# A nanobody against bacterial thioredoxin

The target, a bacterial thioredoxin: MSKVQHLDEAGLTQALAAHELILLAFWAPWCGPCQAFAPVFAEIADDYDEVLFGKVNVDAEPGLAAQFAVRSIPLVMAIREGVVLYAQPGGVSASALRELLAHVQAVDMQEVRAALAAEKDEPDV

The starting nanobody: QVQLVESGGGSVQAGGSLRLSCAASGSLSSFEGVAWFRQAPGKGREGVAVIADRTYYGDAVKGRFTISQDNAKNTLYLQMNSLKPEDTAMYYCAAVEGWLSGRLYLDYRFYDYWGQGTQVTVSS

In silico complex, binder last:
């Protein structure tokens, strides 16, 4: 029933190739607030067929946690077209998660990619 | 949870300057971004300036406006120089708890906390 996928590095690579929008939740078994957030994440996942909802266990995937600079859990992260657009520590309500998805889907990705290109060419001449 | 209160708005002739202030009831340094937005009549809210991982400016104000922050006074500032009639708007202080990619910090829809606004009117 749950559409939430547990991801490792290979799983995330496949998800990025297959889905334009991915919502990640970083968690660990010792994290009480993560356990409270899990049913909210799963409930919302059932309503969004085109969005991949993934969970990353930071104990099992320390490389992914490092790659995404995860400093606290739970952490919710939105990745669209391979670009991390948003990251928020803490669990969020179902209504806040729906609003986040609506905002992320409305983003102009051409502007995002142009801004990222400008950041890579930081002036220091 | 945090309250933001703007001040310093008013009327000024084109070419003039104004400085806006935003006093916060909680620590501004705890947010991923603190920002000024504006809304002219009949238009949506537009990102003006943001302090986050970097400083971001809306294209219409770049080079004329400067955002700054005084953490000791827990106050955000907007220095507005070379003002134009098209800068006429209600100016809002805002803050966001979540990290955003680059220029998304100029997107009002992601911001969590807002002040009541202060009016800036620039006459020709």
């Amino acid at each position: 029933m749950s559409k939430v996928q547990h991801l490792d590095e290979a799983g995330l690579t496949q998800a990025l190739a297959a889905h334009e929008l991915i919502l990640l939740a970083f968690w660990a078994p010792w994290c009480g607030p993560c356990q409270a957030f899990a049913p909210v994440f799963a409930e919302i996942a059932d309503d969004y067929d085109e969005v991949l909802f993934g969970k990353v266990n930071v104990d099992a995937e320390p490389g992914l946690a490092a790659q995404f600079a995860v400093r606290s859990i739970p952490l919710v992260m939105a990745i669209r077209e391979g670009v991390v657009l948003y990251a928020q520590p803490g669990g969020v309500s179902a209504s806040a998660l729906r609003e986040l998805l609506a905002h992320v889907q409305a983003v102009d990705m051409q502007e995002v990619r142009a801004a990222l290109a400008a950041e890579k060419d930081e002036p220091d001449v | 949870q945090v309250q933001l209160v703007e001040s310093g708005g008013g009327s000024v002739q084109a070419g003039g300057s104004l400085r806006l202030s935003c006093a916060a009831s909680g620590s501004l340094s705890s947010f991923e971004g603190v920002a000024w937005f504006r809304q002219a009549p009949g238009k949506g809210r537009e990102g003006v300036a943001v302090i986050a991982d970097r400083t971001y400016y809306g294209d219409a104000v770049k080079g004329r406006f400067t955002i700054s922050q005084d953490n000791a006074k827990n106050t955000l500032y907007l220095q507005m120089n070379s003002l134009k009639p098209e800068d006429t708007a209600m100016y809002y202080c805002a803050a966001v708890e979540g990290w955003l990619s680059g220029r998304l910090y100029l997107d009002y829809r992601f911001y969590d906390y807002w002040g009541q606004g202060t009016q800036v009117t620039v006459s020709s």

The site combines a target strand, V83 to Q88, with helical and loop residues from H103 to E122. The nanobody's CDR3 forms backbone hydrogen bonds with the strand, while its CDR2 reaches target E119. Both chains are numbered sequentially, without antibody numbering.

Every structure and outcome here is a computed prediction, with no laboratory measurement behind it. Each mutant is built on the running best, initially the starting nanobody, and compared with it.

## The strand edge

The S101V mutant is probably a far weaker binder than the running best. Binder S101 lies against target L85 and shares a backbone hydrogen bond with it. Valine could in principle keep that bond, but the mutant cannot be placed reliably, so its contacts offer no explanation.

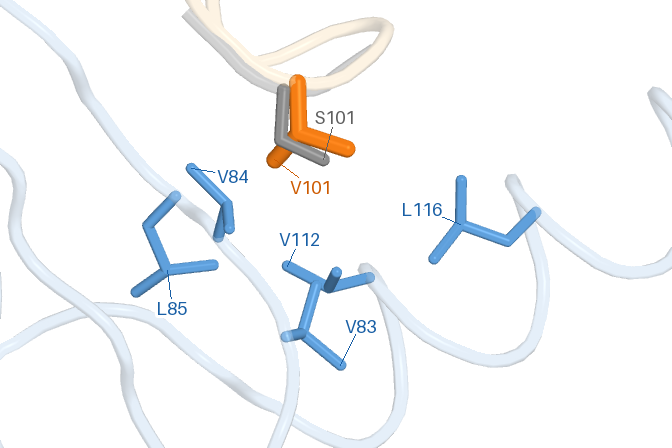
S101V near target L85 and L116, with the old side chain gray, the new one orange and target residues blue. Here and below, any dashes link polar atoms that lie close in one sampled model; the text goes by what most predictions agree on, which may be fewer bonds.

The predicted outcome of S101W is a large loss of binding. No convincing complex emerges to replace the serine's pairing with target L85. An indole may be too bulky here, although size alone hardly explains the result with valine.

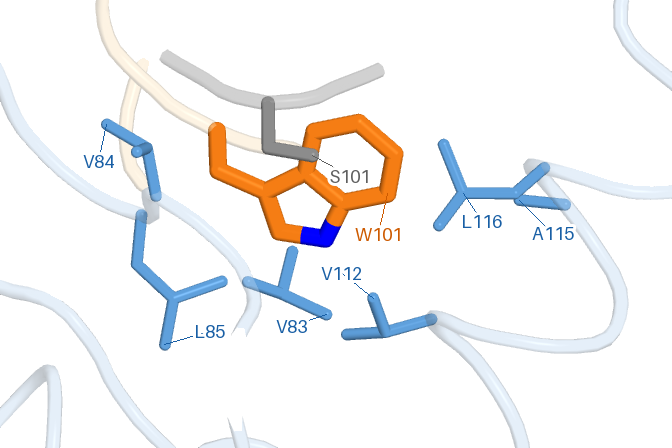
S101W beside target L85, V112 and L116.

Owing to G98A, the modelled complex strengthens greatly. Binder G98 only grazes target Y86, A87 and Q88, whereas alanine rests against Y86 and Q88. Its methyl group plausibly fills a small gap and restricts the flexibility of CDR3. This mutant becomes the running best.

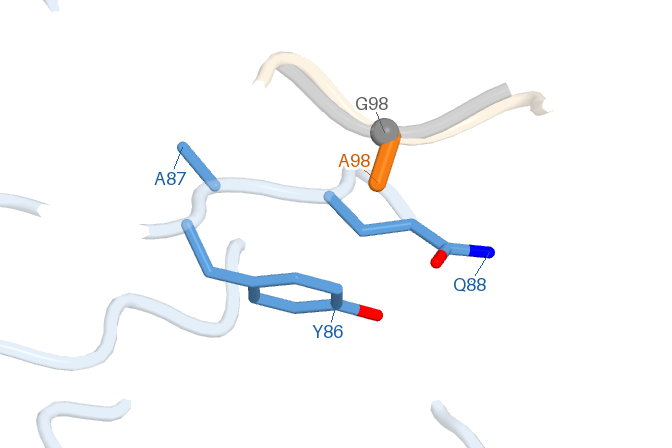
G98A beside target Y86, A87 and Q88.

With A98 in place, the S101V mutant is probably the stronger binder. Valine keeps the backbone bond and side-by-side contact with target L85 and also reaches L116, while binder R103 gains contact with target A115. The same edit fared badly beside G98, which suggests that valine's nonpolar contact pays only once alanine has settled the loop. The running best now carries both edits.

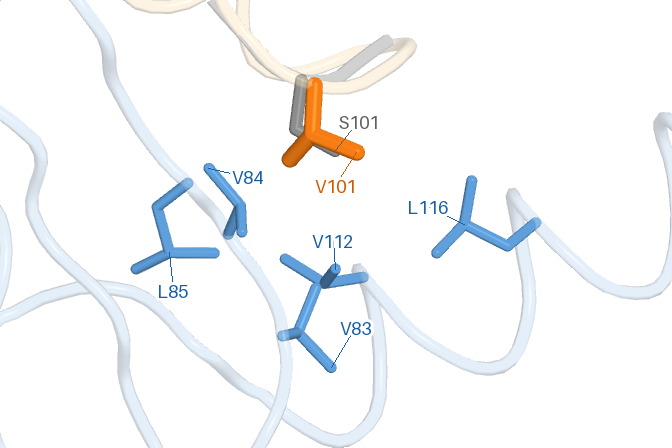
S101V, in the A98 background, beside target L85 and L116.

The predicted outcome of E97S is no real change in binding. Binder E97 merely brushes target Q88 and P89, and serine still brushes Q88. The negative charge seems to contribute little at this rim, and the edit is not kept.

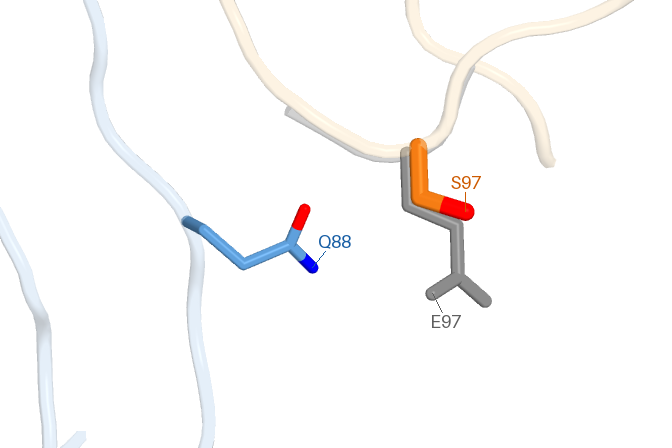
E97S beside target Q88.

## The nonpolar patch around target V107

Owing to R54V and F110L together, the modelled complex weakens sharply. In the running best, CDR2 residue R54 lies against target E119, and CDR3 residue F110 against Y86, H103 and V107. The mutant has no dependable bound arrangement, and this pair alone cannot show which edit is responsible.

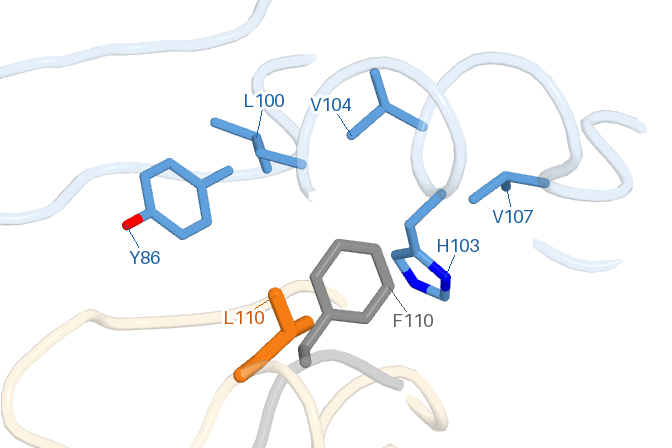
F110L, from the double mutant, among target Y86, H103 and V107.

Compared with the running best, the F110V mutant is probably a much weaker binder. The phenyl ring spans the space between target Y86 on the strand and H103 on the helix. Valine is presumably too short to do so, and its complex cannot be modelled with confidence.

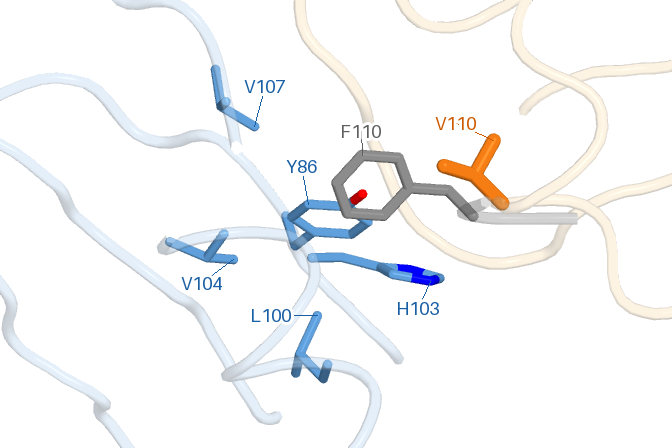
F110V among target Y86, H103 and V107.

For F110L alone, the predicted outcome is a large loss of binding, again with no reliable placement. Leucine is longer than valine but lacks a flat aromatic face, so this pocket appears to need more than hydrophobicity. The edit suffices to account for the double mutant's result, leaving the effect of R54V unknown.

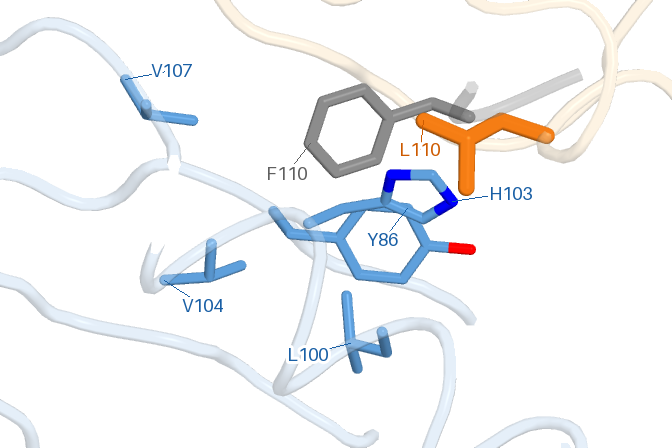
F110L among target Y86, H103, V104 and V107.

With L104I, the modelled complex weakens greatly. Binder L104 nestles against target L85 and V107, and isoleucine keeps those contacts while adding V112. The contacts do not explain the loss, though branching nearer the backbone may strain the loop.

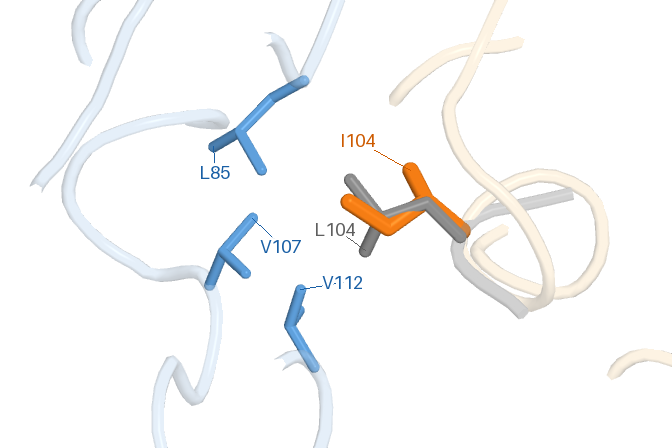
L104I beside target L85, V107 and V112.

## CDR3 between the strand and target E119

The mutant combining L100W and G102Y is probably a far weaker binder. Binder L100 leans on target Y86, and G102 only skims E119, but with both edits no credible complex forms. Either ring could crowd the interface, or the loop may need glycine's flexibility. The pair does not separate these possibilities.

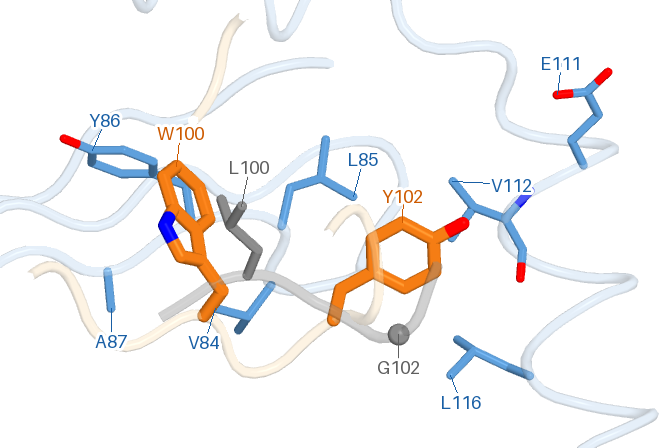
L100W and G102Y laid onto the earlier design's pose, near target L85, Y86, V112 and L116.

The predicted outcome of A98S is a large loss of binding. Alanine's methyl group sits against target Y86 and Q88, whereas the serine mutant cannot be confidently positioned. A hydroxyl may be costly to bury here, since it gives up water without necessarily finding a partner.

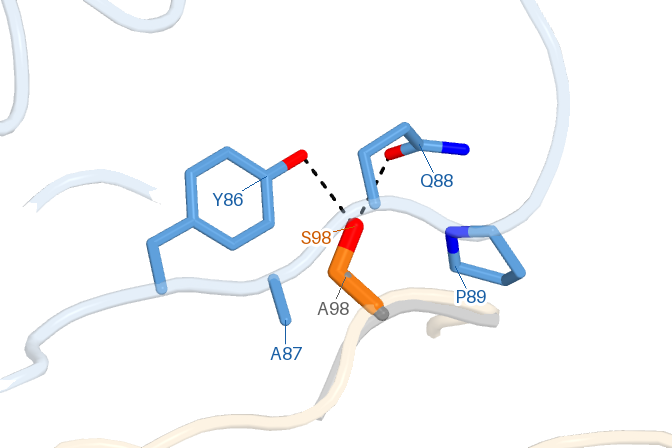
A98S beside target Y86 and Q88.

Owing to V101L, the modelled complex weakens. Leucine preserves the backbone bond and contact with target L85 but loses L116, and binder R103 parts from target A115. The longer side chain apparently fits less well than compact valine, which also favors an extended backbone.

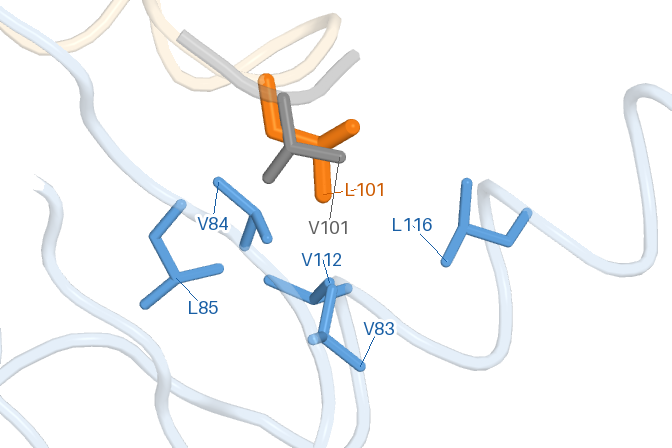
V101L beside target L85 and L116.

The G102R mutant is probably a weaker binder than the running best. Where glycine hardly meets target E119, arginine lies along it and forms salt bridges with E119 and E122. Neighboring binder R103 leaves target A115 for V112 and a salt bridge with E111. These exposed charge pairs may not repay the rearrangement or the loss of glycine's backbone freedom.

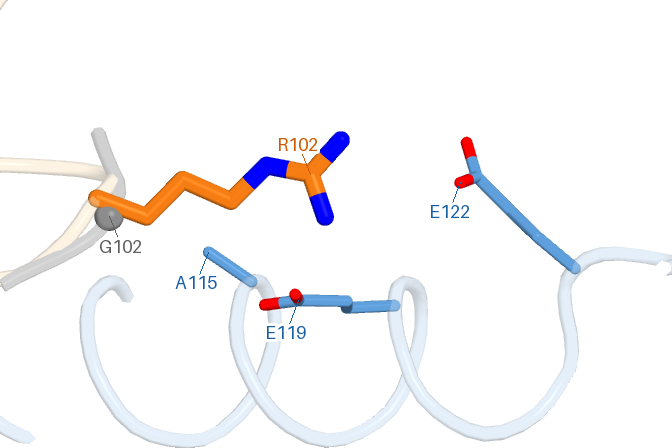
G102R beside target A115, E119 and E122.

## The helices and the flanks of the site

The predicted outcome of R109H is essentially unchanged binding. Both residues lie against target H103 and make a hydrogen bond to it that involves the backbone, so arginine's length and charge seem dispensable. The running best keeps R109.

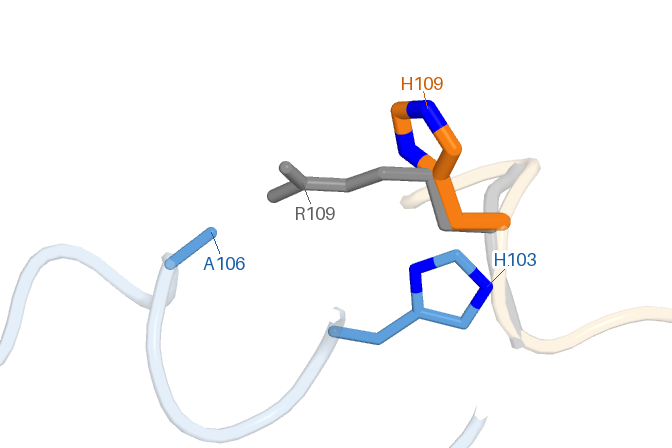
R109H beside target H103 and A106.

Owing to Y56R and R103P together, the modelled complex strengthens. In CDR2, R56 forms a salt bridge with target E119, which tyrosine scarcely reached. In CDR3, P103 keeps arginine's contact with target A115 and adds V112 and L116, and its nonpolar ring may also stiffen the loop. Neither edit is tested alone, so the gain belongs to the pair, and both enter the running best.

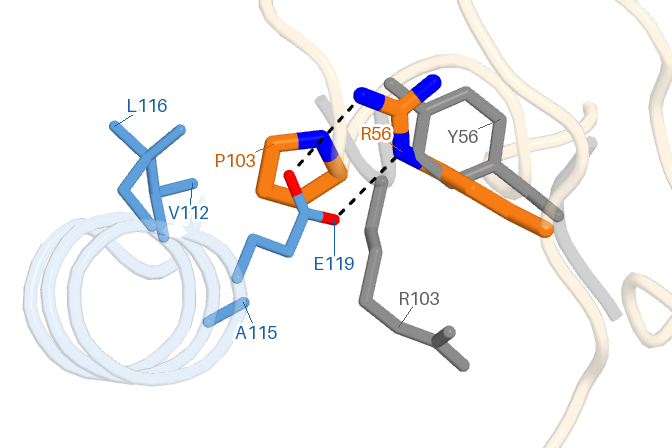
Y56R and R103P beside target V112, A115, L116 and E119.

Against this new running best, the L104Y mutant is probably much weaker. Tyrosine keeps target V107 and reaches V112 but loses L85. Binder P103 also loses V112 and L116, and binder F110 loses V107, as though the ring wedges its neighbors away. Taken with the isoleucine result, this points to a space that suits leucine's particular shape.

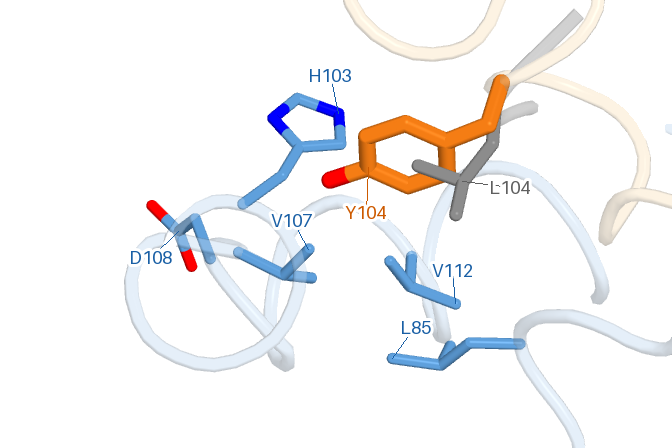
L104Y among target L85, V107 and V112.

The predicted outcome of A98N with R109H is a loss of binding. Binder N98 retains alanine's contacts with target Y86 and Q88 and adds a hydrogen bond to Y86, while H109 still touches target H103 but no longer hydrogen-bonds to it. R109H was neutral earlier and polar serine fared badly at 98, so asparagine is the likelier cause, though it is not isolated. Neither edit is kept.

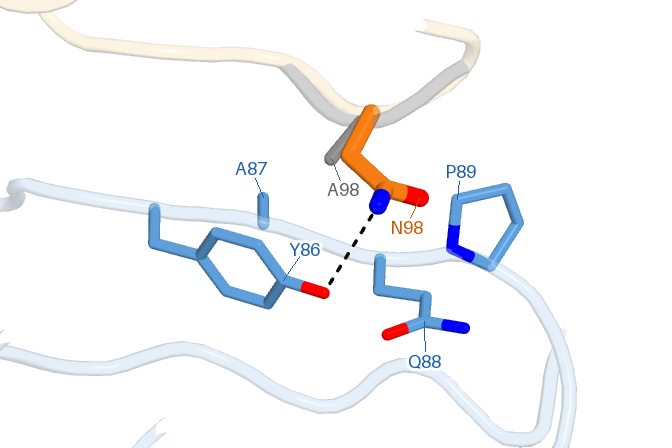
A98N, from the double mutant, beside target Y86 and Q88.

## What this thioredoxin wants from a binder

The best design overall carries Y56R, G98A, S101V and R103P. Its interface is modelled with confidence, and it is predicted to bind far better than the starting nanobody.

Its sequence: QVQLVESGGGSVQAGGSLRLSCAASGSLSSFEGVAWFRQAPGKGREGVAVIADRTRYGDAVKGRFTISQDNAKNTLYLQMNSLKPEDTAMYYCAAVEAWLVGPLYLDYRFYDYWGQGTQVTVSS

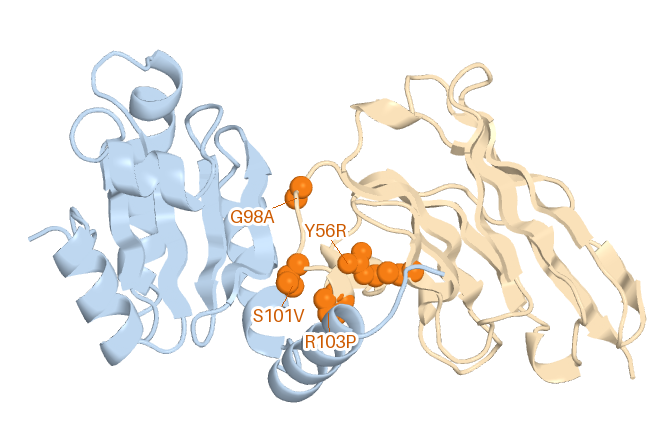
The final complex, with the target pale blue, the binder pale orange and the side chains that differ from the start as orange spheres.

The predictions favor a CDR3 that pairs with the target strand, through backbone bonds from binder W99 to A87 and from V101 to L85, and surrounds that pairing with closely fitted nonpolar groups. Binder position 98 prefers alanine against target Y86 and Q88. Given that alanine, position 101 prefers valine against L85 and L116. Position 104 needs leucine against L85 and V107, and position 110 needs phenylalanine's ring beside H103 and V107.

The predictions also favor proline at binder 103, against target V112, A115 and L116, together with arginine at 56, which joins R54 at target E119. Positions 97 and 109 each tolerate the substitution tried alone.

The changes to avoid, on these predictions, are polar side chains at 98, anything larger than valine at 101, isoleucine or tyrosine at 104, aliphatic replacements at 110, and probably large residues in place of G102. At this site, fit appears to matter more than additional polar bonds.